Mutating a minibinder against an ArsR-type protein

The starting design is a 75-residue minibinder that lays two helices against an HTH arsR-type domain-containing protein from Candidatus Woesearchaeota.

Target sequence: MQMSAKQTPKQTLASARHSPRMLAAFYKALGDEQRLAILRQLAQQGEQCICDIAHSLGRDQSVAYRHIRMLEAAGLVLTRKDGPYLLCRIAPGAKKHLEEPPCLKASRRR

Starting design: PGKLSPKERKEFAEMMQKLANYLAKLFKEYNELAEKMAKNGASDKDMEKLNEIAMIIVLTMIFAYFKTLPFLEAQ

The two are predicted to dock like this:
């Protein structure tokens, strides 16, 4: 039995924001030009289906899905099904920083 | 386009100044927490908060990057 060489914690996972794995997923998700383009598209246009994202990237839907999975794991994107469509949007916690940083929304210009 | 009107350049500079001031505030919060941790020891909660502030800093810088893209796309 090889238990001494591995840790298999039963709750390693759900949402440990301080975990090295979560931090690595966050920074890895941001270190790609296509994933940055996806974030820009979602920040500017709102919720998009994965098919439109793939089209905008000029990539297969499987490639776009892999990018979306990485962004979702990093807490940057949420997905939801709407009938046959998979819809993607910037996650609420990230939205306030990627679309309207607090320093800009405080300016009520009038 | 790659050339902004004088009004657009002023608005861009004002936005960038607001973002710079906000980033300075975030770095100050980061440093204050780091000083607390150095004095009192680092808890897991402190580490989570420190990483959260860093993630907000990074996302704010990416927002700034998105705002510069019209210049870069012009050549």
């Amino acid at each position: 039995m090889q238990m001494s060489a591995k840790q298999t914690p039963k709750q390693t996972l759900a949402s440990a924001r301080h975990s090295p794995r979560m931090l690595a997923a966050f920074y890895k998700a941001l270190g790609d030009e296509q994933r940055l383009a996806i974030l820009r598209q979602l920040a500017q246009q709102g919720e998009q289906c994965i098919c439109d994202i793939a089209h905008s990237l000029g990539r297969d839907q499987s490639v776009a899905y892999r990018h979306i999975r990485m962004l979702e794991a990093a807490g940057l994107v949420l997905t939801r099904k709407d009938g046959p469509y998979l819809l993607c949007r910037i996650a609420p916690g990230a939205k306030k920083h990627l679309e309207e940083p607090p320093c800009l929304k405080a300016s009520r210009r009038r | 386009p790659g050339k902004l009107s004088p009004k657009e350049r002023k608005e861009f500079a004002e936005m960038m100044q607001k973002l710079a001031n906000y980033l300075a505030k975030l770095f100050k919060e980061y440093n204050e927490l780091a000083e607390k941790m150095a004095k009192n020891g680092a808890s897991d909660k402190d580490m989570e908060k420190l990483n959260e502030i860093a993630m907000i800093i990074v996302l704010t810088m990416i927002f700034a990057y998105f705002k510069t893209l019209p210049f870069l796309e012009a050549q």

The binder's second helix supplies most of the interface. Its Glu48 and Asn51 sit along the target stretch from Arg17 to Leu23, and its Met55, Leu59, Ile62 and Phe63 cover a hydrophobic surface that includes target Phe26 and Leu98. Farther on, its Phe66, Leu69 and Glu73 gather around target Arg40. The first helix rests on target Pro101 to Leu104. All structures and binding effects here come from computed models, not from measurement.

Round 1 makes Y22I in the first helix, and predicted affinity is lower. Tyr22 lies against target Pro102 and Cys103, whereas isoleucine finds no stable partner, and binder Leu19 also loses target Pro101. The shorter, branched side chain probably lacks the ring's reach.

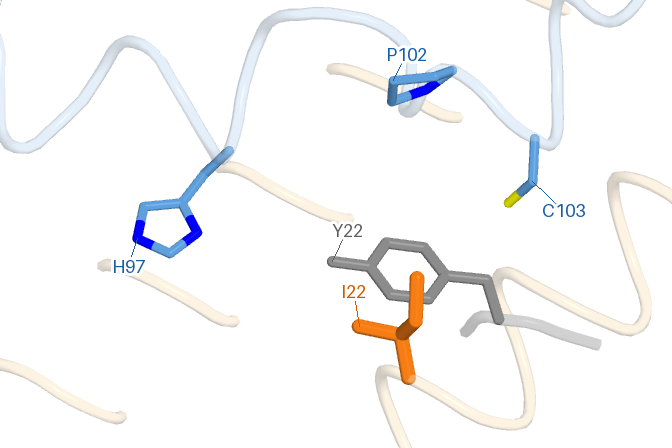
Y22I near target His97, Pro102 and Cys103, with the old side chain gray, the new one orange and target residues blue. The close-ups each come from a single predicted structure, whose polar contacts are dashed; the text counts only contacts that most of the models share.

Round 2 tries M15F, and the variant is expected to be a weaker binder than the start. Both side chains touch target Leu104, but with phenylalanine present, binder Lys18 loses that leucine and binder Leu19 loses target Pro101. A rigid ring may displace the segment its neighbours hold.

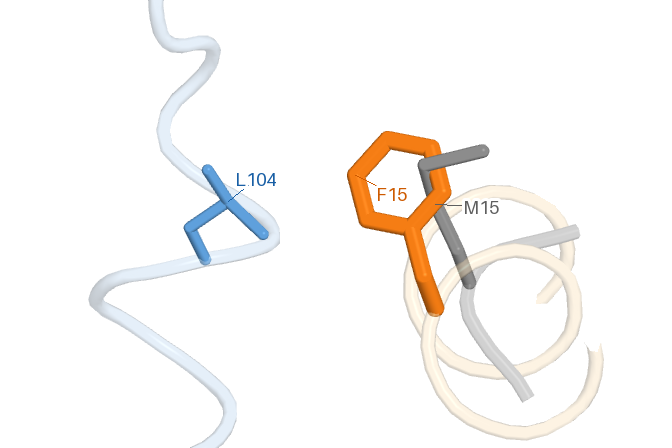
M15F beside target Leu104.

With M55L in round 3, the design is predicted to bind more weakly. Met55 spans target Leu23 and Phe26. Leucine keeps Phe26 but trades Leu23 for target Arg17, which binder Glu48 no longer touches. Since both side chains are hydrophobic, shape is the likely difference.

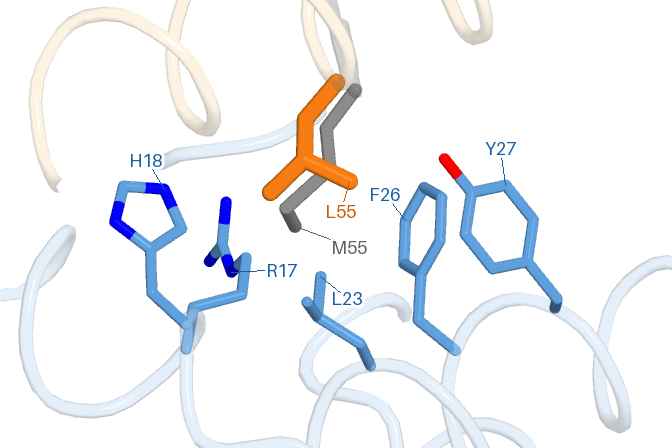
M55L among target Arg17, Leu23 and Phe26.

Round 4 introduces N51V, and predicted affinity is higher. Asn51 touches only Leu23 on the target, while valine also reaches the loop residues His18 and Ser19. Nearby, binder Met47, Glu52 and Met55 gain target Pro20, His18 and Met22, respectively, although binder Glu48 loses target Arg17 and binder Phe63 loses target Leu98. A compact nonpolar group seems to let the loop settle against the helix. This variant becomes the running best.

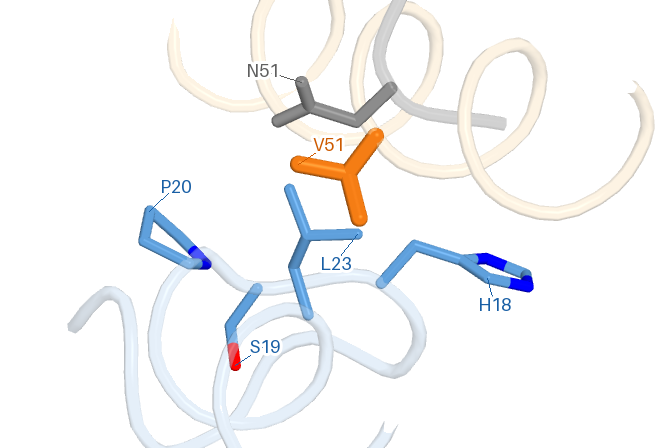
N51V with target His18, Ser19, Pro20 and Leu23.

In round 5, L19Y is predicted to bind far more weakly than the running best. On the first helix, Leu19 nestles among target Pro101, Cys103 and Leu104, but tyrosine only grazes target Leu98. The binder shifts, and its Met15, Met47 and Val51 all lose contacts, suggesting that the large ring does not fit.

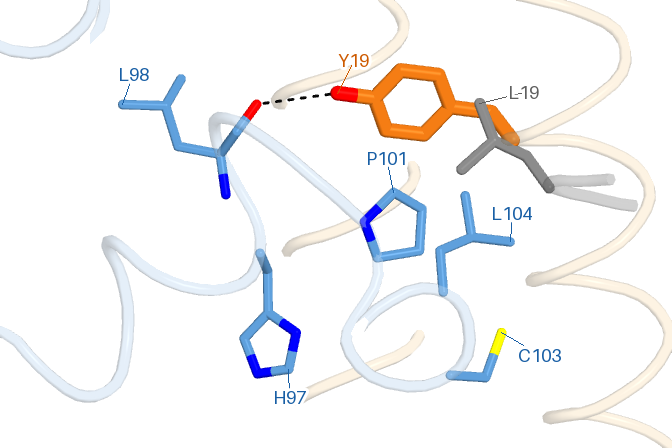
L19Y with target Leu98, Pro101, Cys103 and Leu104.

Round 6 tests V51H, which lowers predicted affinity. Histidine retains target Leu23 but gives up His18 and Ser19, and the neighbouring contacts that arrived with valine disappear. Like asparagine, this more polar side chain appears unable to hold the loop close.

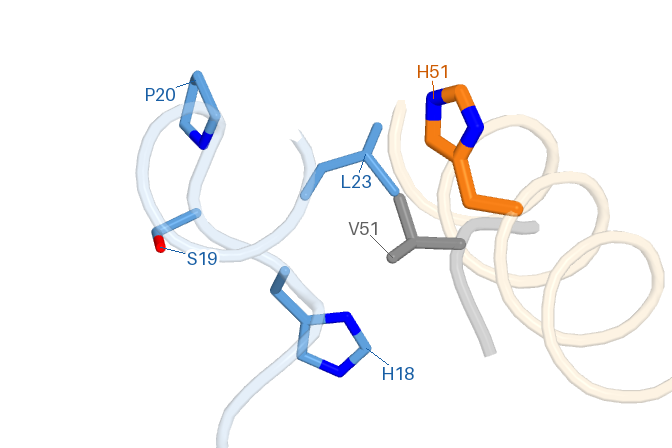
V51H beside target His18, Ser19, Pro20 and Leu23.

L69F, in round 7, leaves predicted affinity about the same. Either residue leans on target Arg40, so the ring seems to add nothing that leucine lacks. The running best keeps Leu69.

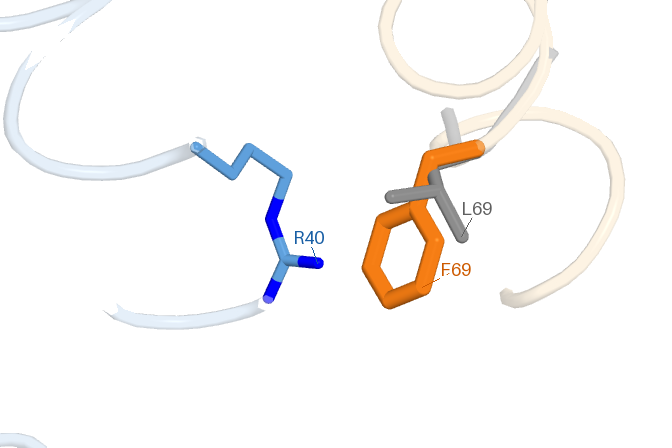
L69F next to target Arg40.

Round 8 makes L19V, and the design is expected to bind about as well as before. Valine holds target Leu104 while letting go of Pro101 and Cys103. Set beside the tyrosine result, this suggests that the position tolerates shrinking much better than added bulk. Leu19 stays.

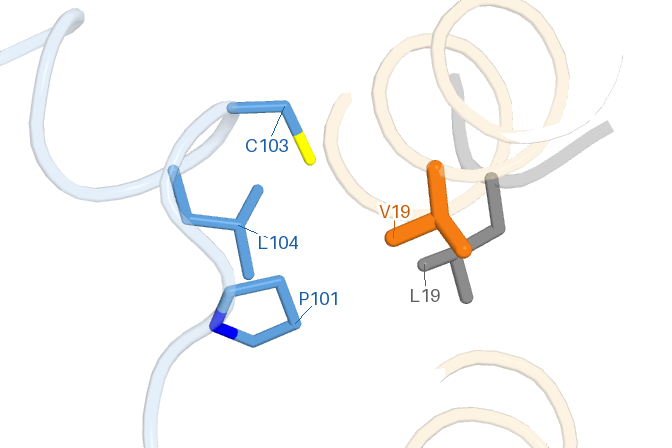
L19V with target Pro101, Cys103 and Leu104.

Round 9 places L59W in the middle of the second helix, and predicted affinity is far lower. Tryptophan keeps leucine's target partners, Phe26, Ala94, His97 and Leu98, and adds Leu76. However, binder Met55 comes away from target Met22 and Leu23. The bulky indole may wedge the surfaces apart, so that a local gain spoils the fit one helical turn away.

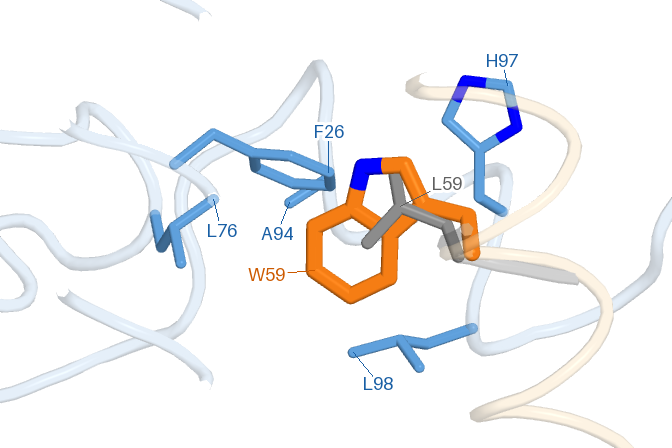
L59W amid target Phe26, Leu76, Ala94, His97 and Leu98.

After F66V in round 10, the design is expected to be a much weaker binder. Phe66 lies against target Leu39 and Arg40, and valine reaches only the arginine. Removing the ring probably leaves a hydrophobic space unfilled.

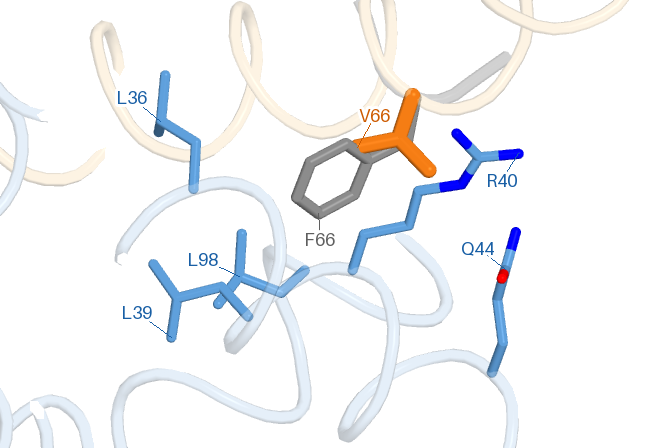
F66V near target Leu36, Leu39 and Arg40.

Round 11 tries D44W, with essentially no change in predicted affinity. Binder Asp44 only brushes target Lys10 and Gln11, and tryptophan is similarly marginal against target Pro20. The position seems too peripheral to matter, and the mutation is not kept.

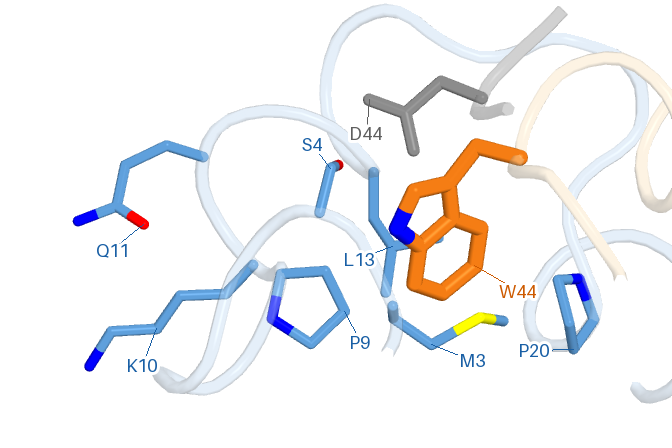
D44W with target Lys10, Gln11 and Pro20.

Predicted affinity also holds steady with E52A in round 12. Alanine touches target His18 as glutamate does, which suggests that this contact needs neither a charge nor a long side chain. The running best is unchanged.

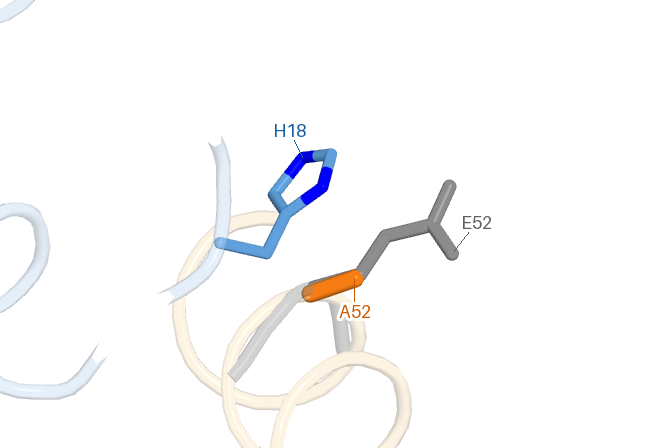
E52A beside target His18.

Round 13 brings M55Q, and the variant is predicted to bind more weakly. Of methionine's target partners, Met22, Leu23 and Phe26, glutamine retains only Phe26. Binder Met47 and Val51 also lose their hold on target His18 to Pro20. Glutamine has a similar length, so its polar amide is the likely mismatch with this greasy patch.

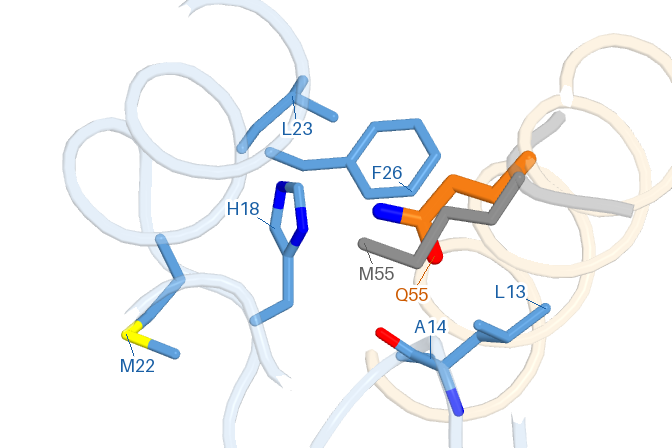
M55Q with target His18, Met22, Leu23 and Phe26.

In round 14, E52Q is expected to bind about as tightly as the running best. The neutral amide preserves the contact with target His18, again implying that charge matters little here. Glu52 remains.

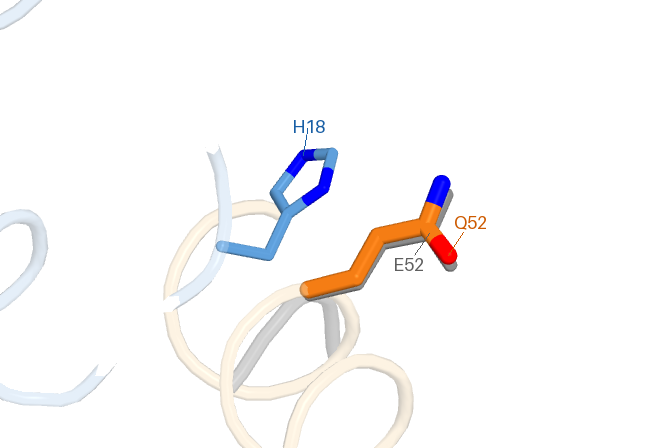
E52Q next to target His18.

Round 15 tests M55Y, and predicted affinity is much lower. Tyrosine keeps target Phe26 but loses Met22 and Leu23. Binder Val51 also parts from target Ser19 and Leu23, and binder Met47 from target Pro20. Together with leucine and glutamine, this points to a site that suits a slender, flexible, nonpolar chain.

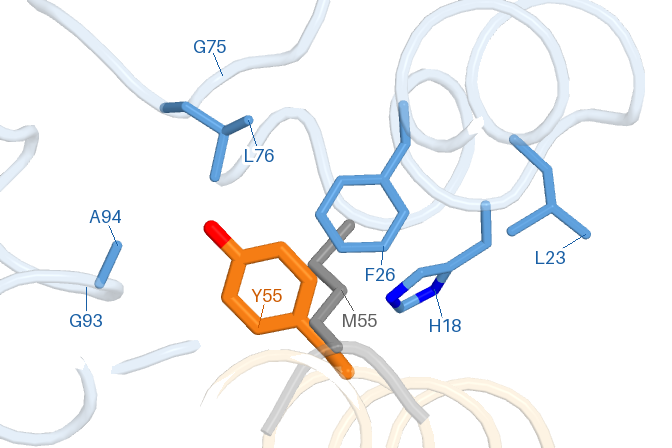
M55Y among target His18, Leu23, Phe26 and Leu76.

With P70D in round 16, the design is predicted to bind more tightly. Pro70 hardly reaches target Arg40, whereas aspartate forms a salt bridge with it and a hydrogen bond to target Gln44. Binder Phe63 also regains target Leu98. The new polar pairings plausibly explain the gain, though removing a proline from the helix may help too. P70D joins N51V in the running best.

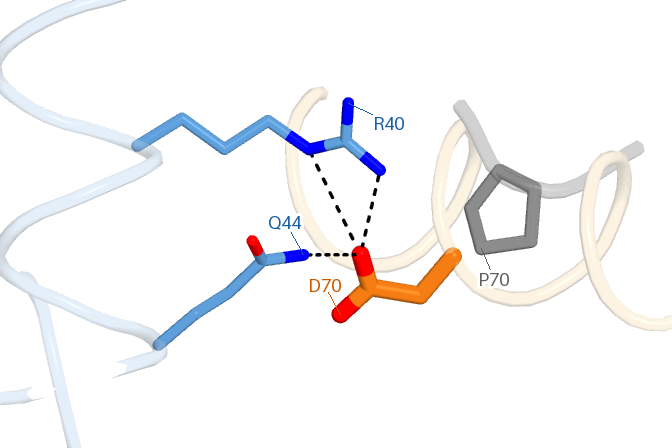
P70D with target Arg40 and Gln44.

Round 17 makes V51S, and the result is expected to be a weaker binder. Valine now contacts target His18, Ser19, Pro20 and Leu23, while serine merely skims His18. The contacts that binder Met47, Glu52 and Met55 gained with valine vanish again. Small size alone seems insufficient without a nonpolar surface.

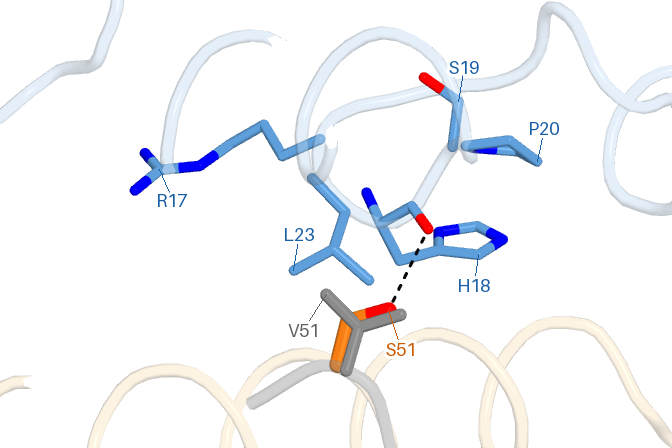
V51S near target His18, Ser19, Pro20 and Leu23.

F63Y, in round 18, makes no appreciable difference to predicted affinity. Both rings sit against target Leu98, Glu99, Pro101 and Leu104, so the hydroxyl appears to be accommodated without benefit. Phe63 is retained.

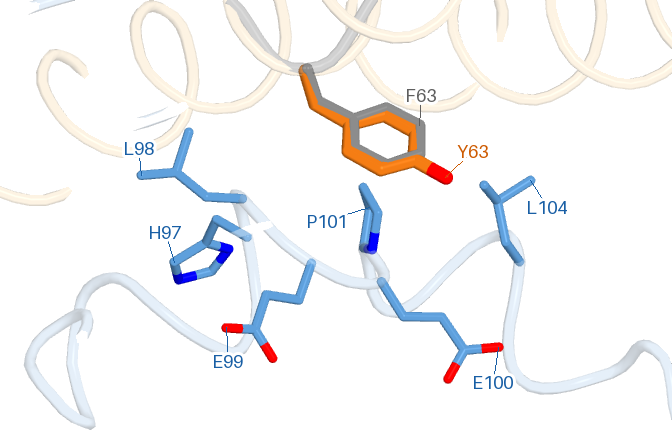
F63Y with target Leu98, Glu99, Pro101 and Leu104.

The best design overall carries N51V and P70D. Its interface is modelled with confidence, and it is predicted to bind far more tightly than the start.

Final design: PGKLSPKERKEFAEMMQKLANYLAKLFKEYNELAEKMAKNGASDKDMEKLVEIAMIIVLTMIFAYFKTLDFLEAQ

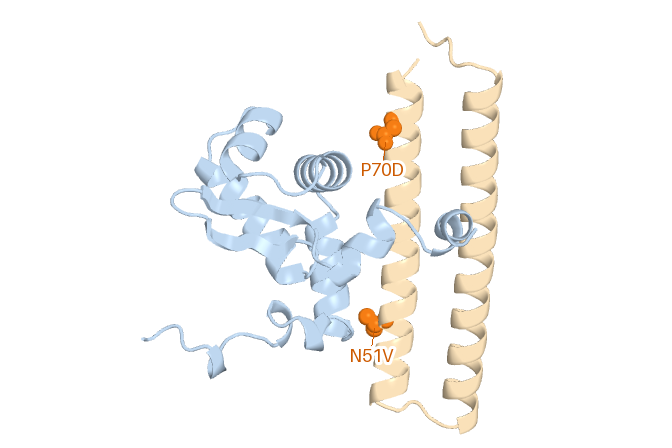
The final complex, with the target pale blue, the binder pale orange and the side chains from N51V and P70D as orange spheres.

For this target, the predictions favor a closely fitted hydrophobic face on the binder's second helix. That means a compact nonpolar valine at position 51 against the target's His18 loop, a flexible methionine at 55, a leucine at 59, and a phenylalanine at 66 that reaches target Leu39. Beside this face, they favor an aspartate at 70 to pair with target Arg40 and Gln44. On the first helix, they favor Met15, a modest aliphatic residue at 19 and Tyr22 to hold target Pro101 to Leu104.

Binder positions 44, 52, 63 and 69 tolerate the substitutions tried. The changes to avoid, by these predictions, are polar residues at 51 or 55, leucine at 55, bulky rings at 15, 19, 55 or 59, and smaller branched side chains in place of the rings at 22 and 66.